# Substitutions in a nanobody directed at a Ruminococcus STAS-like domain

The site on this target, a STAS-like domain-containing protein from Ruminococcus, posed a problem of mixed chemistry. Nonpolar side chains on a helix and a neighboring strand lay among charged ones, which are costly to remove from water unless a partner compensates them.

Target sequence: MNENTTNIIVKDYINKTQAITTADAEIIFKVISSIFDKSENVKLDFSDLNLVLSCFLNRAVGDLYGKYSNDFIKEHLSFSNVTDSDAIILKNVVDRAKDYYKDEDKAKERLKEAFNDD

Starting nanobody (VHH) sequence: QVQLQESGGGLVQAGGSLRLSCAASGGTSSLYFMGWFRQAPGKEREFVAASRIGTDTFYYADSVRGRFTISRDNAKNTVYLEMNSLKPEDTAVYYCAATRRKGLLTFLMGRANFWGQGTQVTVSS

Predicted complex (target, then binder):
């Protein structure tokens, strides 16, 4: 039973209703990471956001897939108050991030093999 | 207990068309979404299309937008997937899914309450 869930209200952490910059996304990414490093849960709350761009979500959420496994994120990250249009953007961000970091792992493996061959 | 039954799968040549059906029975009045997912061999199940129940609002994965059309017959509690311009990469088991959860995002992520047994679609080159 996951009783330790931190509700992160995005607008309160970035002090604005537009989630558009990577600088603001860094704030969210770092707070999520600090909670995930304790193996605790995050609920990311999109209340009262007027605009959400994919570049913000790529940094705040997408980049988590480079630091944590897909299963860990599935277990520990949830969302609330996401509009339908933001849901579409977020789904695309998550899918692309999973693909990107899967390909990055393969690239790192190839570099290790090439280095070891030397 | 909601039960979902898919039909309409089969073998088709590239460029061809198929129409899938999914009939829902049981306590269907509490459903917020019905839609389609697919799973190709060796891949994770992925979202294809969704219908928000009680609306004319439909959602599509980017890979199928413009080629697939979801529709709904409210009287029959049935959703359809018209698949046109089929490609070999569309080969998969197609699953119908339904949920009692209001949020679109959880459905898009594959977190649905009810699933059909799947119907095979094979697209030959």
């Amino acid at each position: 039973m996951n009783e330790n869930t931190t509700n992160i209200i995005v607008k309160d952490y970035i002090n604005k209703t537009q989630a558009i910059t990577t600088a603001d996304a860094e704030i969210i990414f770092k707070v999520i990471s600090s909670i995930f490093d304790k193996s605790e849960n995050v609920k990311l709350d999109f209340s009262d956001l007027n605009l959400v761009l994919s570049c913000f979500l790529n940094r705040a959420v997408g980049d988590l897939y480079g630091k944590y496994s897909n299963d860990f994120i599935k277990e520990h990250l949830s969302f609330s108050n996401v509009t339908d249009s933001d849901a579409i953007i977020l789904k695309n961000v998550v899918d692309r991030a999973k693909d990107y970091y899967k390909d990055e792992d393969k690239a790192k493996e190839r570099l290790k093999e090439a280095f070891n061959d030397d | 207990q909601v039960q979902l039954q898919e039909s309409g799968g089969g073998l088709v040549q590239a460029g061809g068309s198929l129409r899938l059906s999914c009939a829902a029975s049981g306590g269907t009045s509490s459903l917020y979404f019905m839609g389609w997912f697919r799973q190709a061999p060796g891949k994770e199940r992925e979202f294809v299309a969704a219908s928000r129940i009680g609306t004319d609002t439909f959602y599509y994965a980017d890979s199928v937008r413009g080629r697939f059309t979801i529709s709904r017959d409210n009287a029959k509690n049935t959703v359809y997937l018209e698949m046109n311009s089929l490609k070999p990469e569309d080969t998969a088991v197609y699953y119908c899914a339904a949920t009692r959860r209001k949020g679109l995002l959880t459905f898009l992520m594959g977190r649905a309450n009810f699933w059909g047994q799947g119907t095979q679609v094979t697209v030959s080159s």

All structures and outcomes described here were computed predictions, and none was measured experimentally. Residues were numbered sequentially along each chain, without an antibody numbering scheme.

In the starting model, the binder's CDR3 loop laid Leu104, Leu105, Leu108 and Met109 against the target helix and strand. Arg52 and Tyr59 of CDR2 met target Asp84, and framework Asp62 paired with target Arg96. Each variant was made by substituting binder residues in the parent sequence, meaning the best design up to that point.

## Arginine 52 to proline and leucine 108 to isoleucine

The binder bearing arginine 52 to proline and leucine 108 to isoleucine was predicted to engage the target far less tightly than the parent sequence. Arg52 had formed a salt bridge with target Asp84, and Leu108 had rested against target Ala87, Ile88 and Lys91. The variant could not be placed reliably, perhaps because proline removed the charge or isoleucine branched too near the backbone.

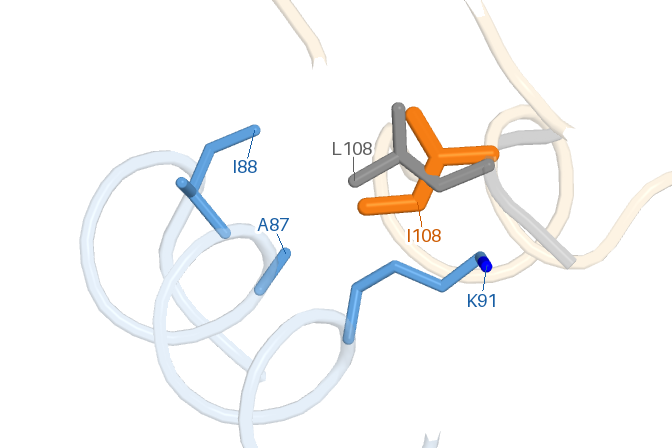
Leucine 108 to isoleucine is shown beside target Ala87, Ile88 and Lys91, with the old side chain gray, the new one orange and target residues blue. Throughout, dashed lines are the polar contacts of just the one model drawn; the text goes by what most predictions agree on, which may be fewer bonds.

## Tyrosine 59 to glutamate and arginine 111 to tyrosine

With tyrosine 59 to glutamate and arginine 111 to tyrosine, predicted binding deteriorated. Tyr59 had hydrogen-bonded to target Asp84 and leaned on Ile88, whereas Arg111 in CDR3 had only grazed target Lys74. Glutamate might have repelled the aspartate, although no dependable complex emerged to show it.

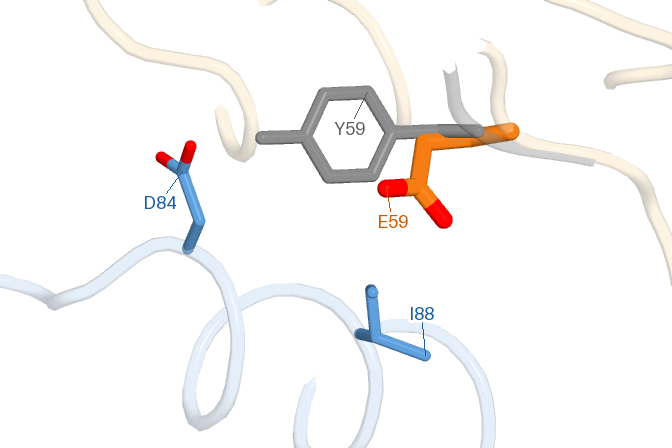
Tyrosine 59 to glutamate is shown with target Asp84 and Ile88.

## Aspartate 56 to glycine and methionine 109 to leucine

The variant carrying aspartate 56 to glycine and methionine 109 to leucine was predicted to associate more readily, and it became the parent sequence. Position 56 in CDR2 made no lasting contact in either form. Met109 had touched target Lys91 and Val94, while Leu109 met Phe79 and Val94, a nonpolar pair plausibly suited to its compact side chain.

Elsewhere, binder framework Glu44 gained a hydrogen bond to target Asn70 and a salt bridge with target Lys98, and binder Arg111 hydrogen-bonded to the backbone of target Leu77. Neither substitution was tested alone.

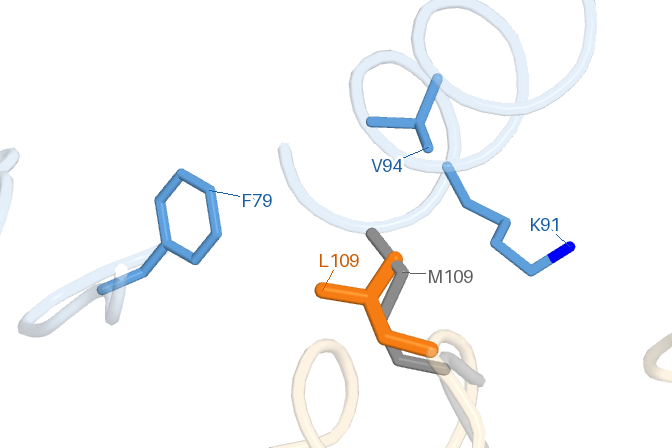
Methionine 109 to leucine is shown with target Phe79, Lys91 and Val94.

## Leucine 104 to tryptophan and leucine 108 to glycine

After leucine 104 to tryptophan and leucine 108 to glycine, the complex was predicted to hold together far less tightly. Leu104 had covered target Asp84 and Ala87, and Leu108 target Ile88 and Lys91. No clear binding mode remained, possibly reflecting crowding at the first position and a gap at the second.

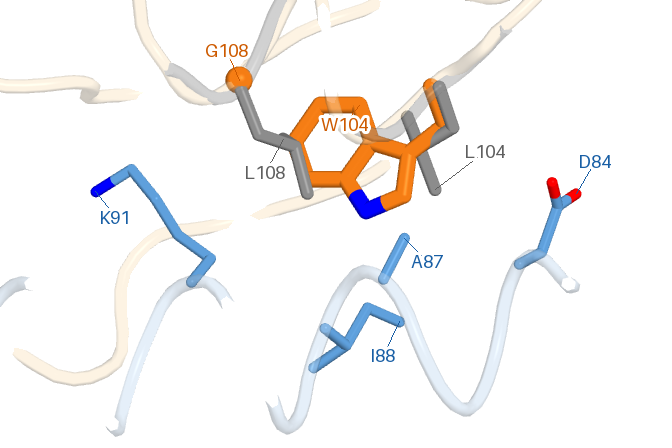
Leucine 104 to tryptophan and leucine 108 to glycine are overlaid on the parent pose beside target Asp84, Ala87, Ile88 and Lys91.

## Threonine 57 to asparagine, phenylalanine 58 to threonine and glycine 103 to leucine

The computed effect on binding of threonine 57 to asparagine, phenylalanine 58 to threonine and glycine 103 to leucine was positive, and all three were carried forward. The two CDR2 positions had no persistent contact before or after. Gly103 had also lacked one, but Leu103 reached target Phe79 and Val82. This wider nonpolar coverage by CDR3 was a likely explanation, though it was not isolated.

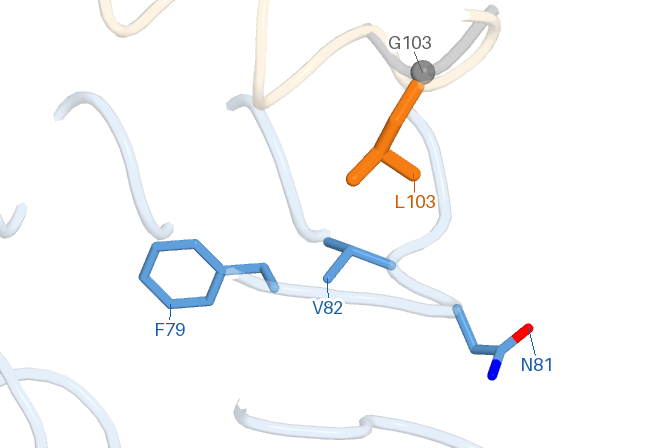
Glycine 103 to leucine is shown with target Phe79, Asn81 and Val82.

## Leucine 105 to aspartate, leucine 108 to phenylalanine and leucine 109 to arginine

Predicted binding under leucine 105 to aspartate, leucine 108 to phenylalanine and leucine 109 to arginine was severely impaired. Leu105 had nestled among target Phe79, Val82, Ala87 and Leu90, with the other two leucines on adjoining surface. The variant had no trustworthy placement, consistent with the cost of burying charges against hydrocarbon, to which the bulkier ring may have added.

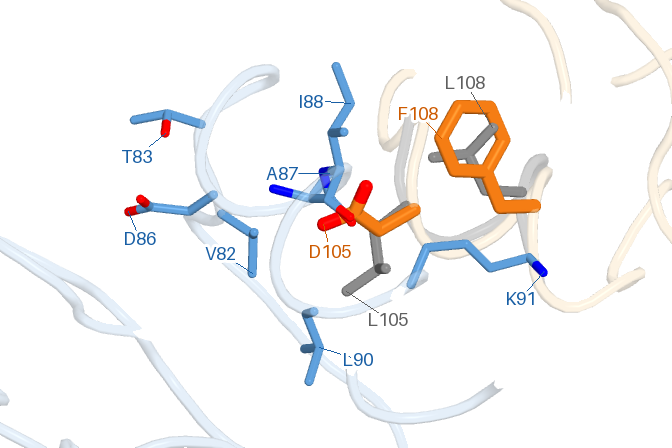
Leucine 105 to aspartate and leucine 108 to phenylalanine are overlaid on the parent pose near target Val82, Ala87, Ile88, Leu90 and Lys91.

## Leucine 104 to glutamate, leucine 109 to phenylalanine and glycine 110 to asparagine

The binder bearing leucine 104 to glutamate, leucine 109 to phenylalanine and glycine 110 to asparagine was expected to engage the target far less tightly. Its orientation was unresolved. Glutamate would have brought like charge beside target Asp84, and phenylalanine may have crowded target Phe79 and Val94. Binder Gly110 had held no steady contact.

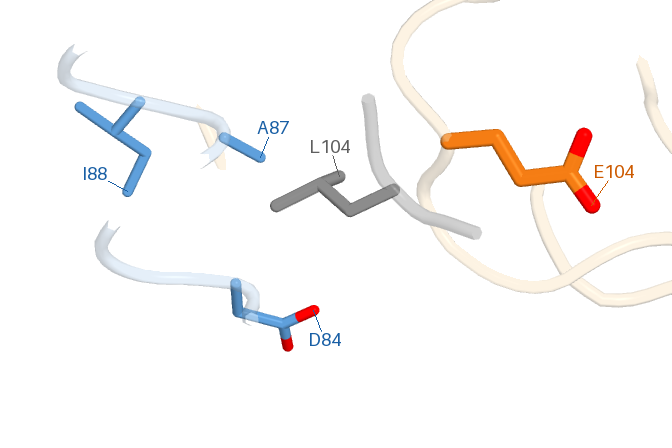
Leucine 104 to glutamate is overlaid on the parent pose beside target Asp84, Ala87 and Ile88.

## Leucine 104 to isoleucine and leucine 105 to alanine

With leucine 104 to isoleucine and leucine 105 to alanine, predicted binding deteriorated sharply. Both residues stayed nonpolar, yet no convincing complex formed, suggesting that size and shape mattered. Alanine probably could not span target Phe79 and Leu90 as leucine had, and isoleucine changed the branching over target Ala87.

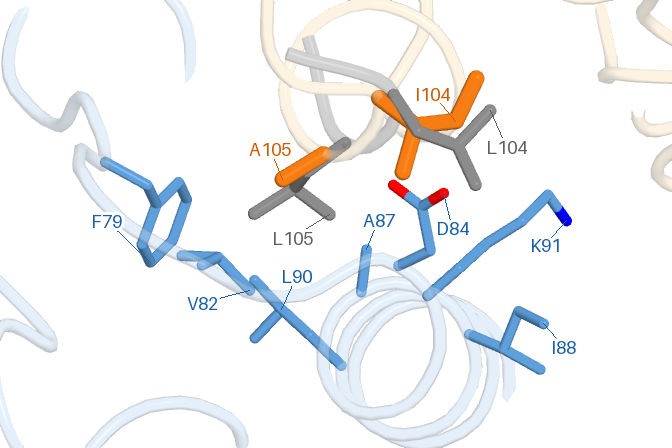
Leucine 105 to alanine and leucine 104 to isoleucine are shown near target Phe79, Val82, Asp84, Ala87 and Leu90.

## Leucine 103 to lysine, leucine 104 to valine and leucine 108 to isoleucine

The variant carrying leucine 103 to lysine, leucine 104 to valine and leucine 108 to isoleucine was predicted to associate far less readily. Its position on the target was uncertain. Lysine put charge where leucine had met target Phe79 and Val82, and the two beta-branched residues may have fitted the target helix poorly.

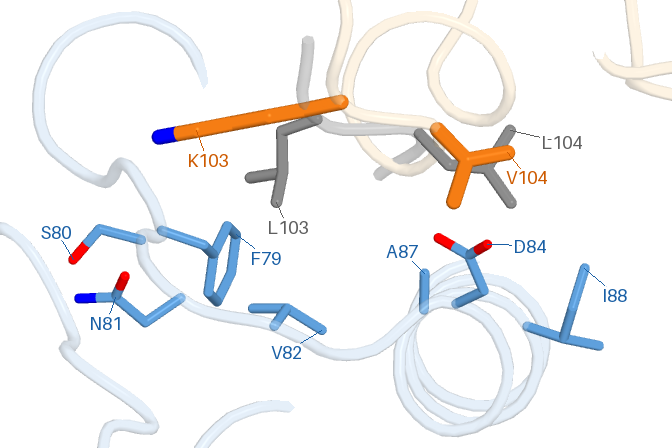
Leucine 103 to lysine and leucine 104 to valine are shown near target Phe79, Val82, Asp84 and Ala87.

## Arginine 52 to leucine, leucine 104 to phenylalanine and leucine 105 to serine

After arginine 52 to leucine, leucine 104 to phenylalanine and leucine 105 to serine, the complex was predicted to be far weaker. The substitutions removed the charge paired with target Asp84, enlarged a residue beside it, and offered a small hydroxyl group to the nonpolar patch around target Leu90. Any could have contributed, and no reliable structure distinguished them.

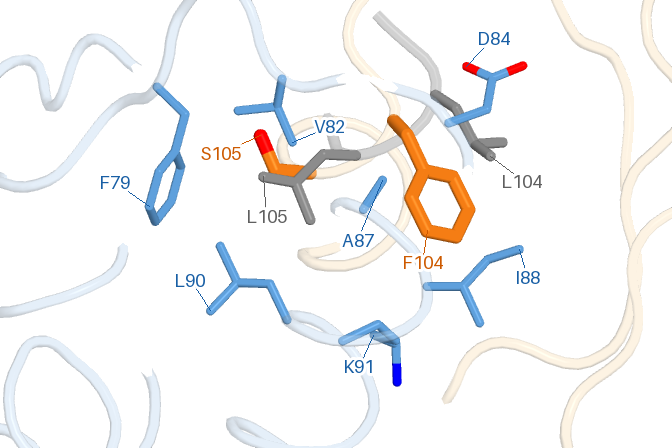
Leucine 105 to serine and leucine 104 to phenylalanine are overlaid on the parent pose near target Phe79, Asp84, Ala87 and Leu90.

## Arginine 52 to leucine and tyrosine 59 to glutamine

The computed effect on binding of arginine 52 to leucine and tyrosine 59 to glutamine was strongly negative. Both original residues had bonded to target Asp84. The variant found no settled orientation despite an unchanged CDR3, which suggested that the leucines needed the support of this polar anchor.

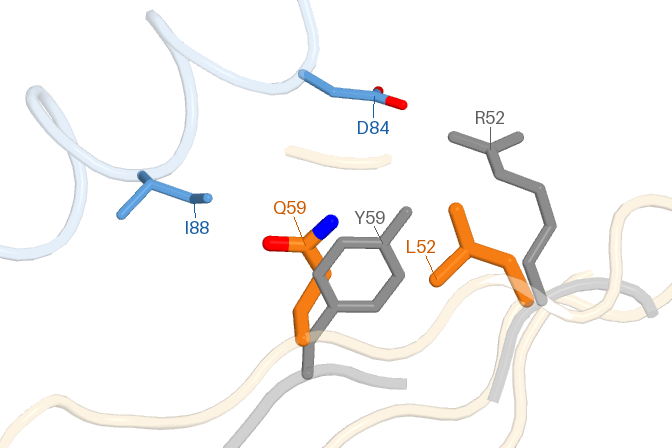
Tyrosine 59 to glutamine and arginine 52 to leucine are shown with target Asp84 and Ile88.

## Leucine 103 to serine and leucine 108 to arginine

Predicted binding under leucine 103 to serine and leucine 108 to arginine was greatly impaired. New contacts could not be assigned. Serine presumably gave up coverage of target Phe79 and Val82, while arginine would have placed positive charge next to target Lys91.

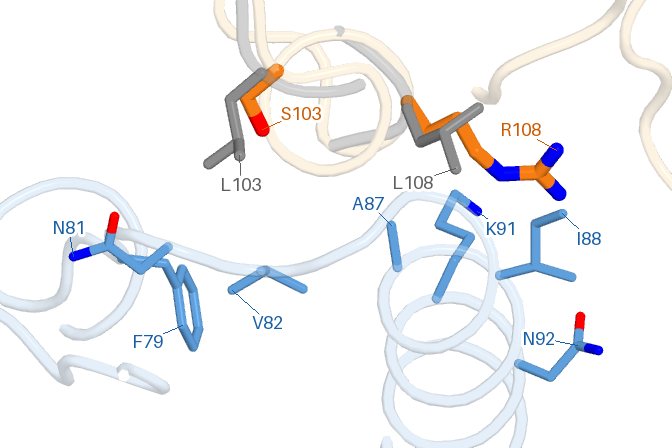
Leucine 103 to serine and leucine 108 to arginine are overlaid on the parent pose near target Phe79, Val82, Ile88 and Lys91.

## Tyrosine 59 to asparagine and glycine 110 to alanine

The binder bearing tyrosine 59 to asparagine and glycine 110 to alanine was predicted to engage the target less tightly. The shorter Asn59 lost the hydrogen bond to target Asp84 and merely brushed Ile88. Ala110 gained a glancing contact with target Lys74, apparently too little to compensate.

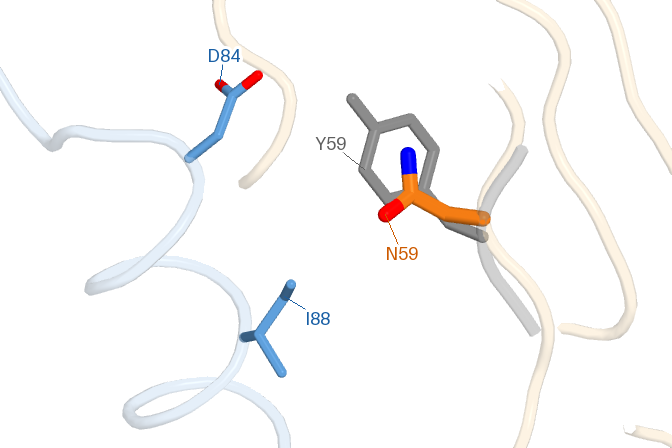
Tyrosine 59 to asparagine is shown with target Asp84 and Ile88.

## Leucine 103 to tyrosine and leucine 108 to phenylalanine

With leucine 103 to tyrosine and leucine 108 to phenylalanine, predicted binding deteriorated steeply. No well-defined complex was obtained. Rigid aromatic rings may have been too large for the spaces that leucine had filled, by target Phe79 and Val82 and along the target helix.

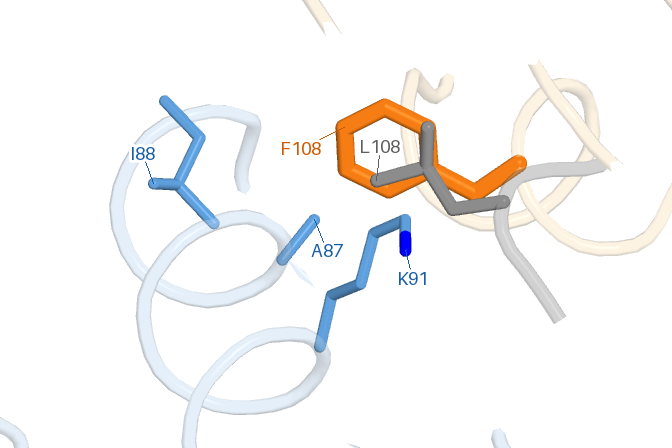
Leucine 108 to phenylalanine is shown with target Ala87, Ile88 and Lys91.

## Leucine 108 to phenylalanine and arginine 111 to glutamate

The variant carrying leucine 108 to phenylalanine and arginine 111 to glutamate was expected to associate far less readily. It could not be positioned with confidence. Phenylalanine may again have crowded the helix, and a glutamate side chain could not replace arginine as a hydrogen-bond donor to the backbone of target Leu77.

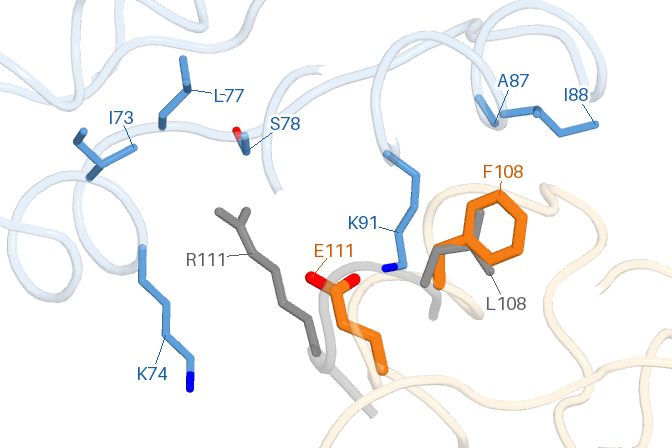
Leucine 108 to phenylalanine and arginine 111 to glutamate are shown near target Lys74, Leu77, Ala87, Ile88 and Lys91.

## Tyrosine 32 to asparagine and threonine 106 to aspartate

After tyrosine 32 to asparagine and threonine 106 to aspartate, the complex was predicted to be tighter, and this variant became the parent sequence. Neither position 32 in CDR1 nor 106 in CDR3 touched the target consistently before or after, and binder Arg111 ceased to rest against target Lys74. The contacts did not explain the gain.

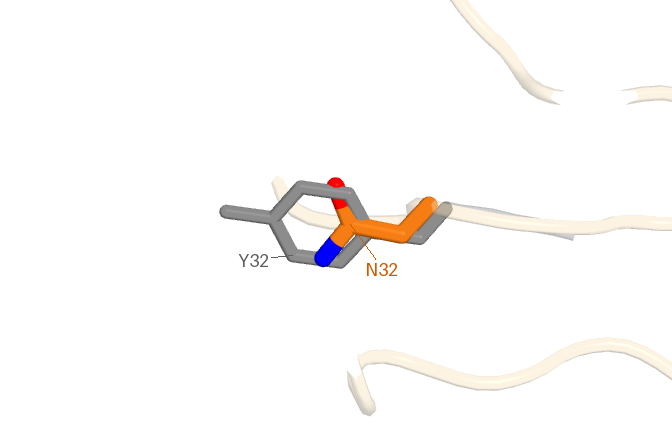
Tyrosine 32 to asparagine is shown, with no target residue close enough to draw.

## Tyrosine 59 to arginine and leucine 109 to asparagine

The computed effect on binding of tyrosine 59 to arginine and leucine 109 to asparagine was strongly negative. Arginine could in principle have replaced tyrosine as a partner for target Asp84, but no credible arrangement appeared. Its geometry may have been unsuitable, or polar asparagine may have been a poor neighbor for target Phe79.

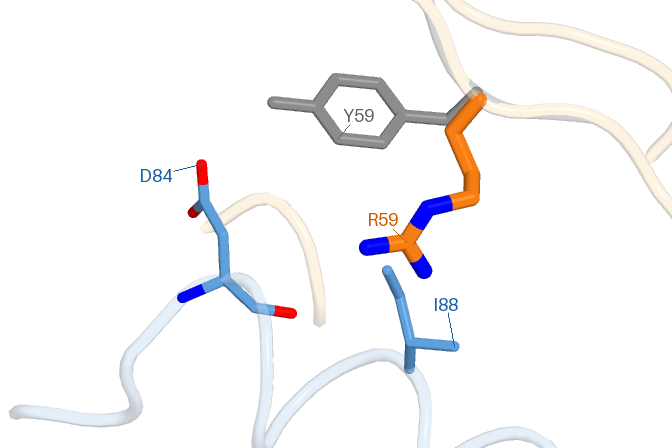
Tyrosine 59 to arginine is overlaid on the parent pose beside target Asp84 and Ile88.

## Serine 29 to glycine, asparagine 32 to lysine and glycine 56 to aspartate

Predicted binding under serine 29 to glycine, asparagine 32 to lysine and glycine 56 to aspartate was roughly preserved, and the parent sequence was retained. These CDR1 and CDR2 positions made no sustained target contact in either design, which probably accounted for their tolerance.

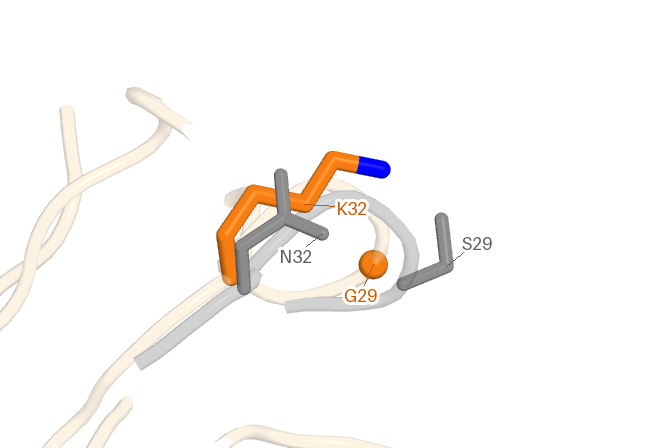
Serine 29 to glycine and asparagine 32 to lysine are shown, with no target residue close enough to draw.

## The final design and the preferences of the site

The best design was the tyrosine 32 to asparagine and threonine 106 to aspartate variant, which had inherited Gly56, Asn57, Thr58, Leu103 and Leu109. It was predicted to bind far better than the starting nanobody, with a confidently modelled interface.

Final sequence: QVQLQESGGGLVQAGGSLRLSCAASGGTSSLNFMGWFRQAPGKEREFVAASRIGTGNTYYADSVRGRFTISRDNAKNTVYLEMNSLKPEDTAVYYCAATRRKLLLDFLLGRANFWGQGTQVTVSS

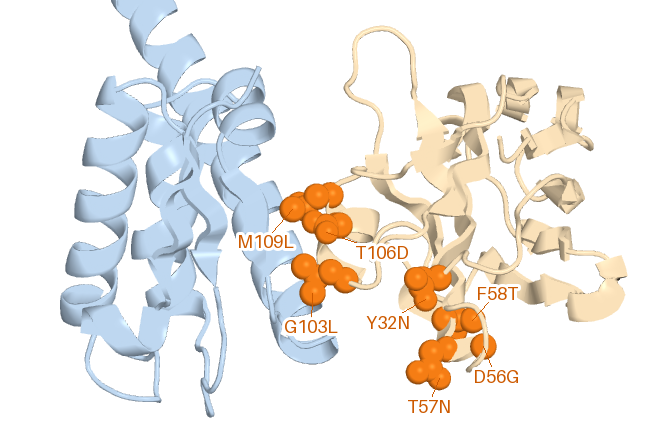
The whole final complex is shown with the target pale blue, the binder pale orange and side chains that differ from the start as orange spheres.

The predictions favored leucines at binder positions 103, 104, 105, 108 and 109, covering target Phe79, Val82 and the helix face from Asp84 to Lys91. Around this core they favored matched polar groups: Arg52 and Tyr59 for target Asp84, Glu44 for target Asn70 and Lys98, and Arg111 for the backbone of target Leu77. Binder Arg45 remained near the like charge of target Lys74, a possible repulsion that no variant examined.

Because substitutions always came in groups, the preference at any single position remained an inference. Taken together, the predictions favored keeping the polar partners of target Asp84 and keeping the core both nonpolar and leucine-shaped, avoiding charged, polar, small, aromatic or beta-branched replacements there.